# A nanobody against the helical face of urease subunit gamma

The target is urease subunit gamma from *Blochmanniella pennsylvanica*. Its largely helical site mixes leucines and alanines with charged side chains, so a binder must cover a greasy surface while accommodating the polar groups around it. All statements about binding here are inferred from predicted structures, and nothing has been measured.

Target sequence: MKLLPREKDKLLLFTAALLAEKRRNRGLKLNYPEAIALISAVILEGAREGKSVAELMDVGKNVLTRDDVMIGVPEMITNVQVEATFSDGTKLVTVHDPII

Starting nanobody: QVQLQESGGGSVQAGGSLTLSCAASGYTSGIFLYGWFRQAPGKENEGVAAILVSSGITTYADSVKGRFTISRDNAKDTVYLRMNSLKPEDTAIYYCASGYVDSPTDPFESYWGQGTQVTVSS

Backbone model:
């Protein structure tokens, strides 16, 4: 039985975030797809934990610091948008300038 | 558009080995990660192994650690799963998948192959 497209994206997203975390734990800088994946996964997990959209917009800004990523990555990622499921429906979470 | 094509599936007796291949084609420059997933009859999808394109860092499910190895050939846009010491519980459809981000403003996307059957008889 095949997964729905959104379920497939989420499986790969959490896998990407796991690997990005392993890279960060080795002291290596993340590139932009790795940074996007890690921030996005934290937002999705927070929604599953019951955090509100407003809380997740703040949480998303505290996932990575400038020192966690390669030079130029903070400026490349102007926003991260994640469609997440909440108790009252599916909503879009947008985090502006997640790495200051 | 990215397309993934698995090959190398088949039947083998317990204790045997198989190597699966996954060839990526299309606009592959945005692929930053490959993974192998499997689904046994009546079970949910399980992540098996994954590899980052940029660094070669890997992860494995606990059930396959020490027996399976994921690797990648940069020149061919091909990822492999070498499966040793196969057990009947490894019987499943194996899917290759890729994580894709082409530019900083593009959303994360996944691409999946059609799957290849692996059957391990006792």
């Amino acid at each position: 039985m095949k997964l729905l497209p959104r379920e497939k994206d989420k499986l790969l997203l959490f896998t990407a975030a796991l690997l990005a975390e392993k890279r960060r734990n080795r002291g290596l800088k993340l590139n932009y797809p790795e940074a996007i994946a890690l921030i996005s996964a934290v937002i999705l997990e927070g929604a599953r934990e019951g955090k509100s959209v407003a809380e997740l917009m703040d949480v998303g800004k505290n996932v990575l610091t400038r020192d966690d990523v390669m030079i130029g990555v903070p400026e490349m990622i102007t926003n991260v948008q994640v469609e997440a499921t909440f108790s009252d429906g599916t909503k879009l979470v947008t985090v502006h300038d997640p790495i200051i | 558009q990215v397309q993934l094509q698995e090959s190398g599936g088949g039947s083998v007796q317990a204790g045997g080995s198989l190597t699966l291949s996954c060839a990526a084609s299309g606009y592959t420059s945005g692929i930053f990660l490959y993974g192998w997933f499997r689904q046994a009859p009546g079970k949910e999808n399980e992540g098996v192994a994954a590899i980052l394109v940029s660094s070669g860092i890997t992860t494995y499910a606990d059930s396959v650690k020490g027996r399976f190895t994921i690797s990648r050939d940069n020149a061919k846009d091909t990822v492999y799963l070498r499966m040793n010491s196969l057990k009947p519980e490894d019987t499943a459809i194996y899917y290759c998948a890729s994580g894709y981000v082409d530019s900083p403003t593009d959303p994360f996307e996944s691409y999946w192959g059609q799957g290849t059957q692996v059957t391990v008889s006792s």

Numbering is sequential along each chain, rather than by an antibody scheme. Each trial makes replacements in the nanobody and is compared with the parent sequence, the best design up to that point.

## Trial 1: I51V and E109A

Ile51 in the binder's CDR2 loop grazes the target's Leu19, and Glu109 in CDR3 grazes the target's Asp9. The variant probably ranks lower, and the parent sequence stays. Val51 and Ala109 keep the same marginal contacts, so the interface offers no clear explanation.

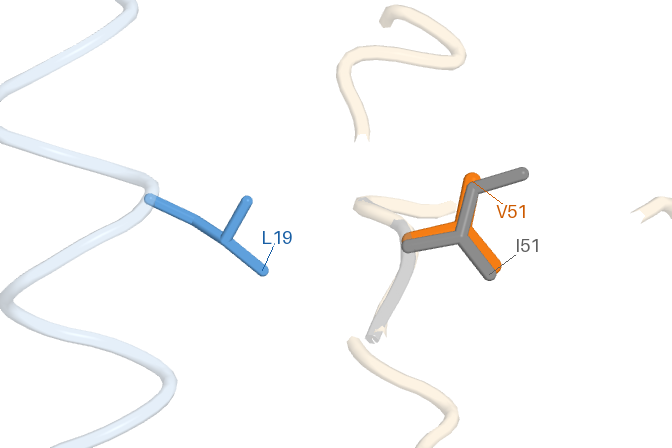
I51V beside the target's Leu19, with the old side chain gray, the new one orange and target residues blue. Each close-up shows one of several predicted models, with close polar atoms joined by dashes; the text follows the consensus of the predictions, so the two can differ.

## Trial 2: A50N and S110P

Ala50 in CDR2 lies lightly against the target's Thr15 and Leu19. Ser110 in CDR3 hydrogen-bonds to the target's Asp9 through both backbone and side chain, and rests against Leu12. The pair is strongly disfavored by the calculation and is dropped. No reliable pose emerges. Proline lacks a backbone NH and may distort the loop, while asparagine may crowd position 50.

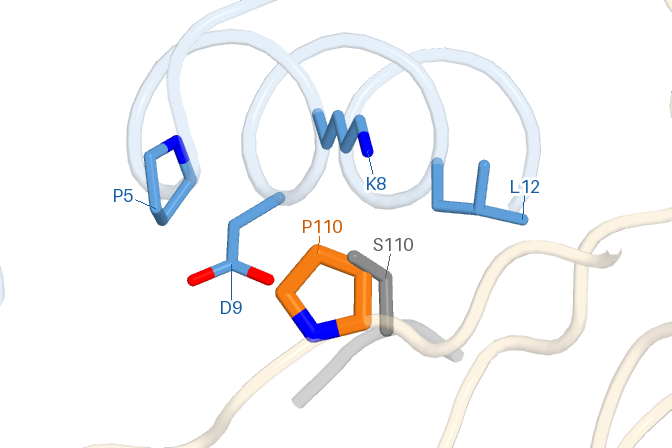
S110P overlaid on the parent's pose, near the target's Lys8, Asp9 and Leu12.

## Trial 3: S54D and S110I

Ser54 in CDR2 hydrogen-bonds to the target's Glu34, as Ser110 does to Asp9. Computed binding goes down, and neither replacement is kept. Asp54 trades the Glu34 bond for a salt bridge with the target's Arg23. Ile110 lies against Asp9 and Leu12 without hydrogen bonds, while the binder's Trp112 gains a bond to Asp9 and its Phe108 loses contact with Leu12. Repulsion between Asp54 and Glu34, or extra bulk at 110, may outweigh the salt bridge.

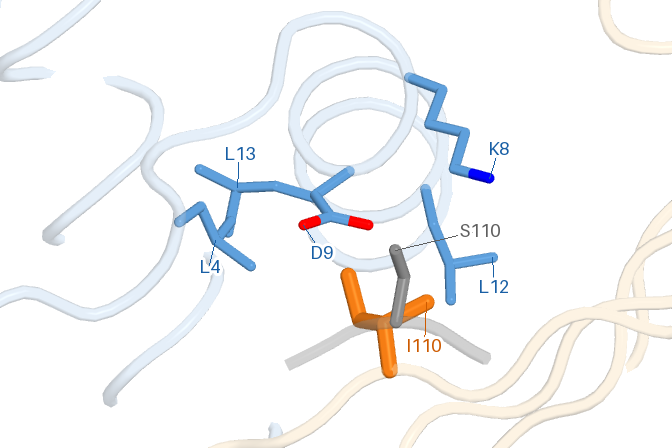
S110I with the target's Lys8, Asp9, Leu12 and Leu13.

## Trial 4: A97V and S98L

At the base of CDR3, Ala97 sits against the target's Leu12, which Ser98 only brushes. This variant is predicted to bind far more weakly and is set aside. Its placement is uncertain. Both side chains grow, perhaps beyond the room available beside Leu12.

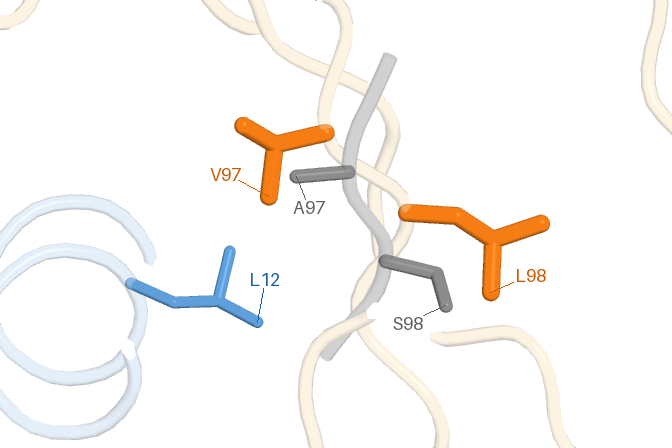
A97V and S98L beside the target's Leu12.

## Trial 5: A97I and V101P

Ala97 meets the target's Leu12, while Val101, further along CDR3, covers the target's Tyr32 and Pro33. The variant ranks far lower, leaving the parent sequence in place. No dependable complex is predicted. A second setback with a branched residue at 97 suggests tight space, although proline could equally be bending the loop.

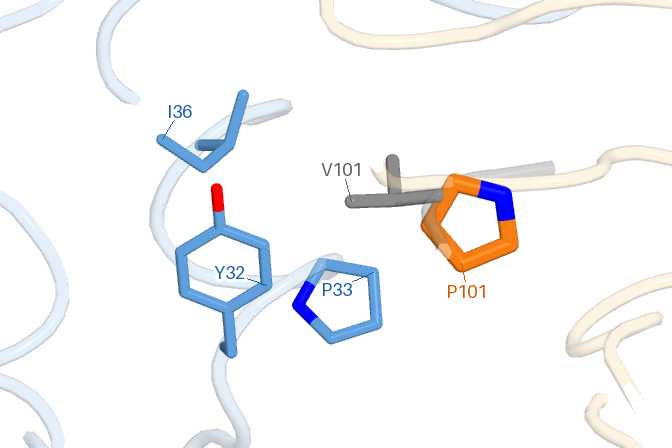
V101P with the target's Tyr32, Pro33 and Ile36.

## Trial 6: T58S and F108Y

Thr58 in CDR2 makes a backbone hydrogen bond to the target's Lys22, and Phe108 in CDR3 lies on the target's Leu12 and Leu13. The combination is computed to be very unfavorable and is discarded.

Ser58 keeps the backbone bond. Tyr108 retains Leu13 but leaves Leu12, reaching the target's Ile36 and Ala37 and hydrogen-bonding to the backbone of Pro33 and Ala37. Elsewhere, the binder's Ile57, Val101 and Pro104 lose contact with Lys22, Tyr32 and Met76, respectively. Accommodating the hydroxyl may cost more in packing than its bonds return.

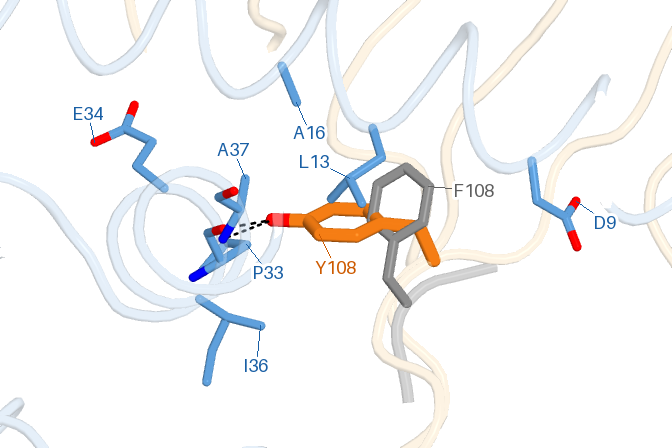
F108Y among the target's Leu13, Pro33, Ile36 and Ala37.

## Trial 7: L52D and S110N

Leu52 in CDR2 contacts the target's Leu19 and Glu34, and Ser110 bonds to the target's Asp9. Computed binding falls sharply, so the parent sequence stands. The variant has no settled pose. Aspartate would put charge against a leucine and near another carboxylate, and asparagine may be too large at 110.

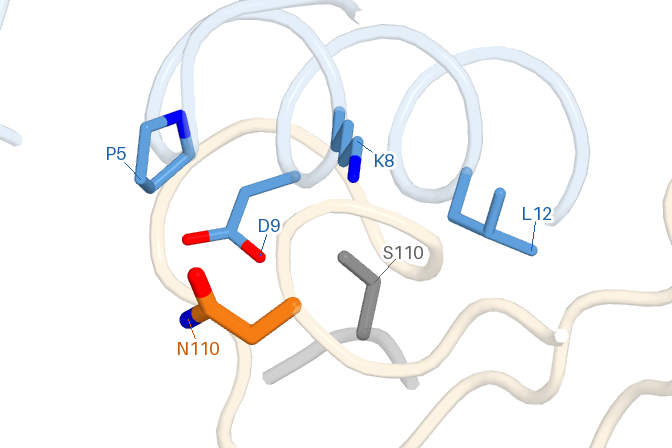
S110N overlaid on the parent's pose, near the target's Asp9 and Leu12.

## Trial 8: F32L and S55W

Phe32 in CDR1 covers the target's Ala16 and Pro33, and Ser55 in CDR2 hydrogen-bonds to the target's Arg23. The calculation heavily disfavors the pair, which is not retained. With no trustworthy pose, either the loss of a flat ring or the bulk of tryptophan could be responsible.

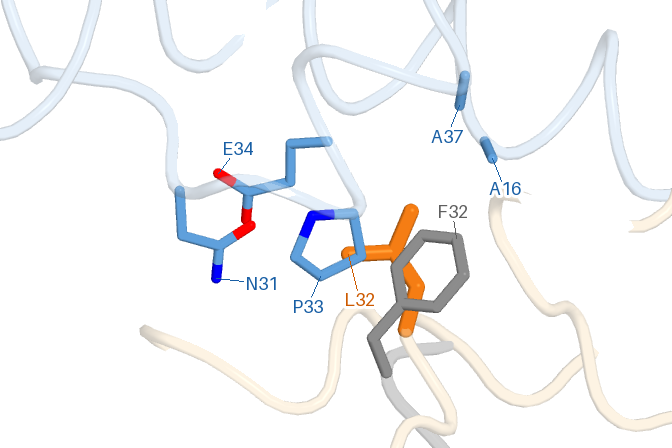
F32L overlaid on the parent's pose, near the target's Ala16, Pro33 and Ala37.

## Trial 9: D102Y and E109W

Asp102 in CDR3 makes a backbone hydrogen bond to the target's Tyr32, while Glu109 skims the target's Asp9. Much weaker binding is predicted, and both replacements are dropped. The binder cannot be placed reliably. Exchanging two acids for large aromatics may reshape CDR3.

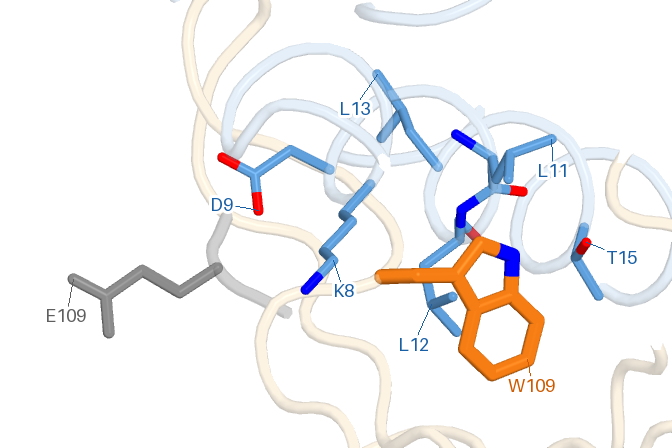
E109W overlaid on the parent's pose, near the target's Asp9, Leu12 and Leu13.

## Trial 10: A50P and S110T

Ala50 lightly touches the target's Thr15 and Leu19, and Ser110 engages the target's Asp9 and Leu12. The variant ranks far below the parent sequence, which is kept. No convincing pose appears. Threonine preserves the hydroxyl but adds a branch that may not fit, and proline may disrupt the strand leading into CDR2.

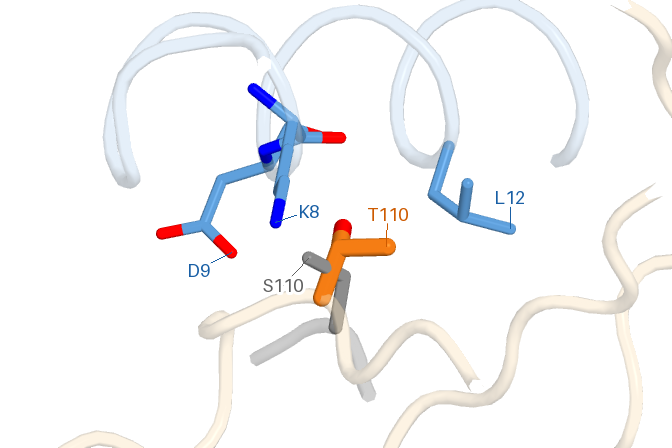
S110T overlaid on the parent's pose, near the target's Lys8, Asp9 and Leu12.

## Trial 11: S55A and P104F

Ser55 bonds to the target's Arg23, and Pro104 in CDR3 rests on the target's Tyr32 and Met76. These replacements are computed to be highly unfavorable and go no further. The pose is unresolved. Alanine removes a hydroxyl, and phenylalanine exchanges a backbone restraint for bulk, so either could matter.

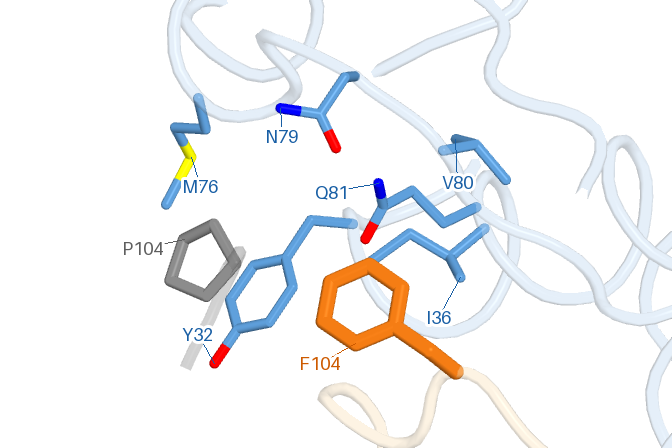
P104F overlaid on the parent's pose, near the target's Tyr32, Ile36 and Met76.

## Trial 12: L52F and F108Y

Leu52 lies against the target's Leu19 and Glu34, and Phe108 against its Leu12 and Leu13. Computed binding drops steeply, and the parent sequence remains. No firm pose is found. Tyrosine at 108 is again under suspicion, though a rigid ring at 52 may also fit poorly.

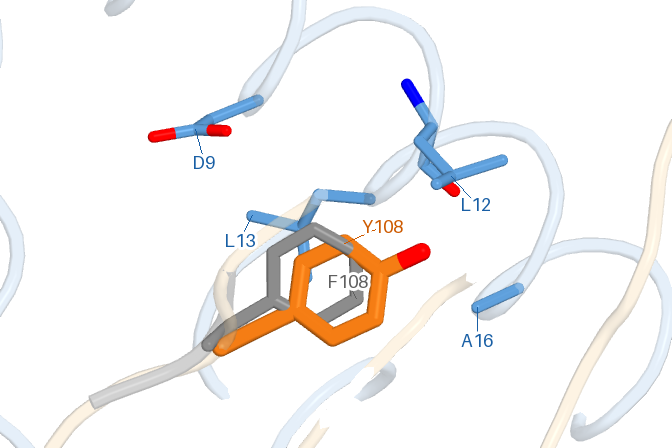
F108Y with the target's Leu12, Leu13 and Ala16.

## Trial 13: F108H and E109N

Phe108 covers the target's Leu12 and Leu13, while Glu109 has only a glancing contact with the target's Asp9. The pair is predicted to bind much more weakly and is abandoned. The binder's position is again uncertain. Histidine, like tyrosine, brings polarity to a leucine patch that plausibly prefers a nonpolar ring.

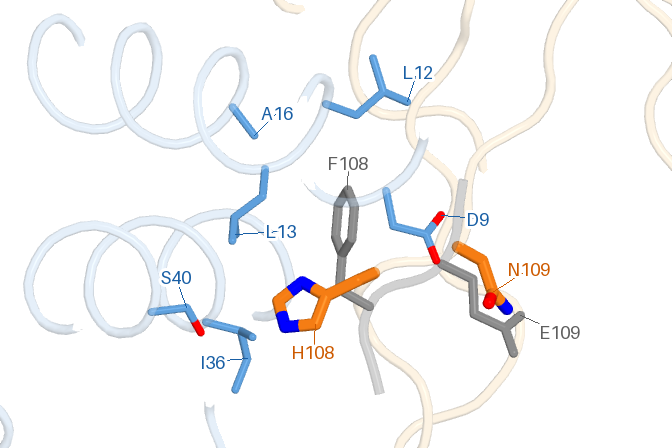
F108H and E109N near the target's Asp9, Leu12 and Leu13.

## Trial 14: D106N and S110A

Asp106 in CDR3 has no consistent contact with the target, whereas Ser110 hydrogen-bonds to the target's Asp9. The variant is favored by the calculation and becomes the parent sequence.

Asn106 also makes no lasting contact. Ala110 rests against Asp9 without hydrogen bonds, and the binder's Trp112 now bonds to that aspartate. The binder's Asn45, Pro104 and Trp112 lose contact with the target's Leu3, Met76 and Leu11, respectively. The Trp112 bond also appeared in trial 3, so it does not suffice as an explanation. Small size may matter more than a hydroxyl at 110, although removing the charge at 106 could account for the gain.

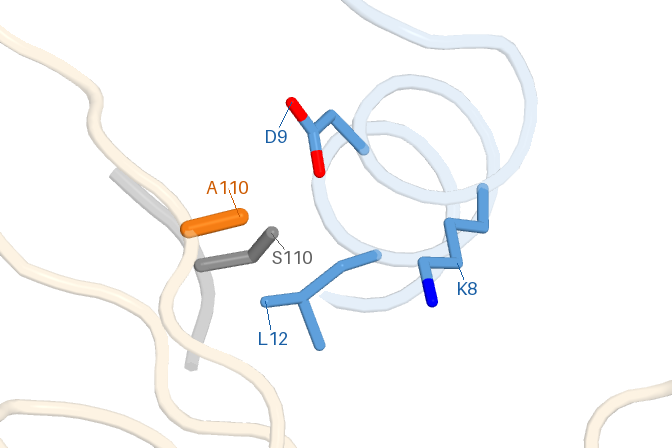
S110A with the target's Lys8, Asp9 and Leu12.

## Trial 15: A50P and L52E

Ala50 grazes the target's Thr15 and Leu19, and Leu52 now contacts its Leu19, Arg23 and Glu34. The variant ranks far lower, and neither replacement is adopted. It yields no credible pose. Glutamate could pair with Arg23 but would also face Leu19 and Glu34, and proline may again strain the strand.

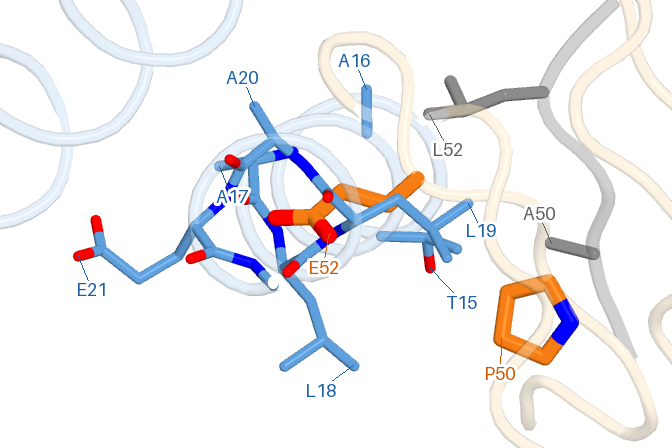
L52E and A50P overlaid on the parent's pose, near the target's Thr15, Leu19 and Lys22.

## Trial 16: I57L and P107S

In the parent sequence, Ile57 in CDR2 lies against the target's Arg23, and Pro107 in CDR3 brushes the target's Ile36 and Gln81. This variant is predicted to bind more tightly, and both replacements are kept.

Leu57 settles on the target's Leu19 and Lys22. Ser107 makes no persistent contact, but the binder's Val101 reaches Ile36, and its Asn106 now lies against and hydrogen-bonds to Tyr32. Leucine may fit the helix better, or removing proline may let CDR3 settle closer. The trial cannot separate the two.

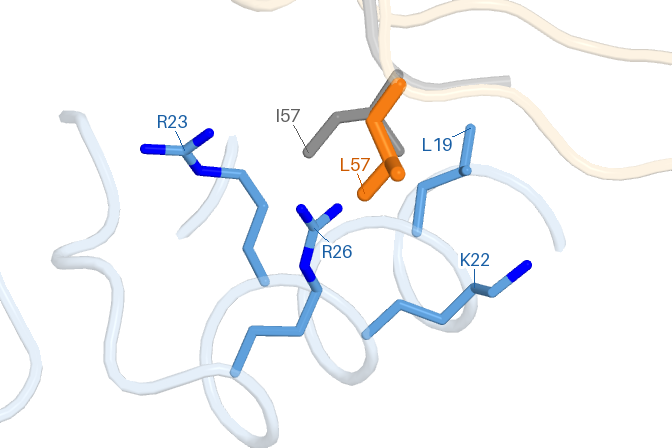
I57L with the target's Leu19, Lys22, Arg23 and Arg26.

## The resulting design

The best design carries I57L, D106N, P107S and S110A. It ranks far above the starting nanobody, and its interface is predicted with confidence.

Final sequence: QVQLQESGGGSVQAGGSLTLSCAASGYTSGIFLYGWFRQAPGKENEGVAAILVSSGLTTYADSVKGRFTISRDNAKDTVYLRMNSLKPEDTAIYYCASGYVDSPTNSFEAYWGQGTQVTVSS

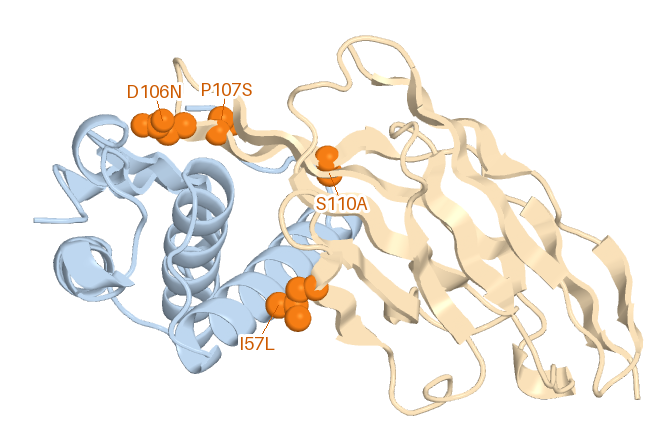
The whole final complex, with the target pale blue, the binder pale orange and side chains that differ from the start as orange spheres.

## What this target asks of a binder

The predictions favor nonpolar cover for the target's leucine-rich helix. The binder's Leu33, Phe37, Ala97, Phe108 and Ala110 surround Leu12, while Leu52, Leu57 and Thr59 cover Leu19. The binder's Phe32 spans the target's Ala16, Pro33 and Ala37, and its Val101 meets Tyr32, Pro33 and Ile36.

Neutral hydrogen-bonding groups serve the polar margins in the model. The binder's Ser54 pairs with the target's Glu34, Trp112 with Asp9, and the Thr58 backbone with Lys22. Its Asn106 and Ser103 backbone both bond to the target's Tyr32, and Asn106 also reaches the backbone of Asn79.

The calculations favor small residues at binder positions 50, 97 and 110, leucine at 52 and phenylalanine at 108. They argue against acids at 52 and 54, polar rings at 108, new prolines, and added aromatic bulk in the loops. Because replacements came in pairs, these preferences remain inferences. Across the trials, a new salt bridge or hydrogen bond does not guarantee better predicted binding, especially when packing is lost with it.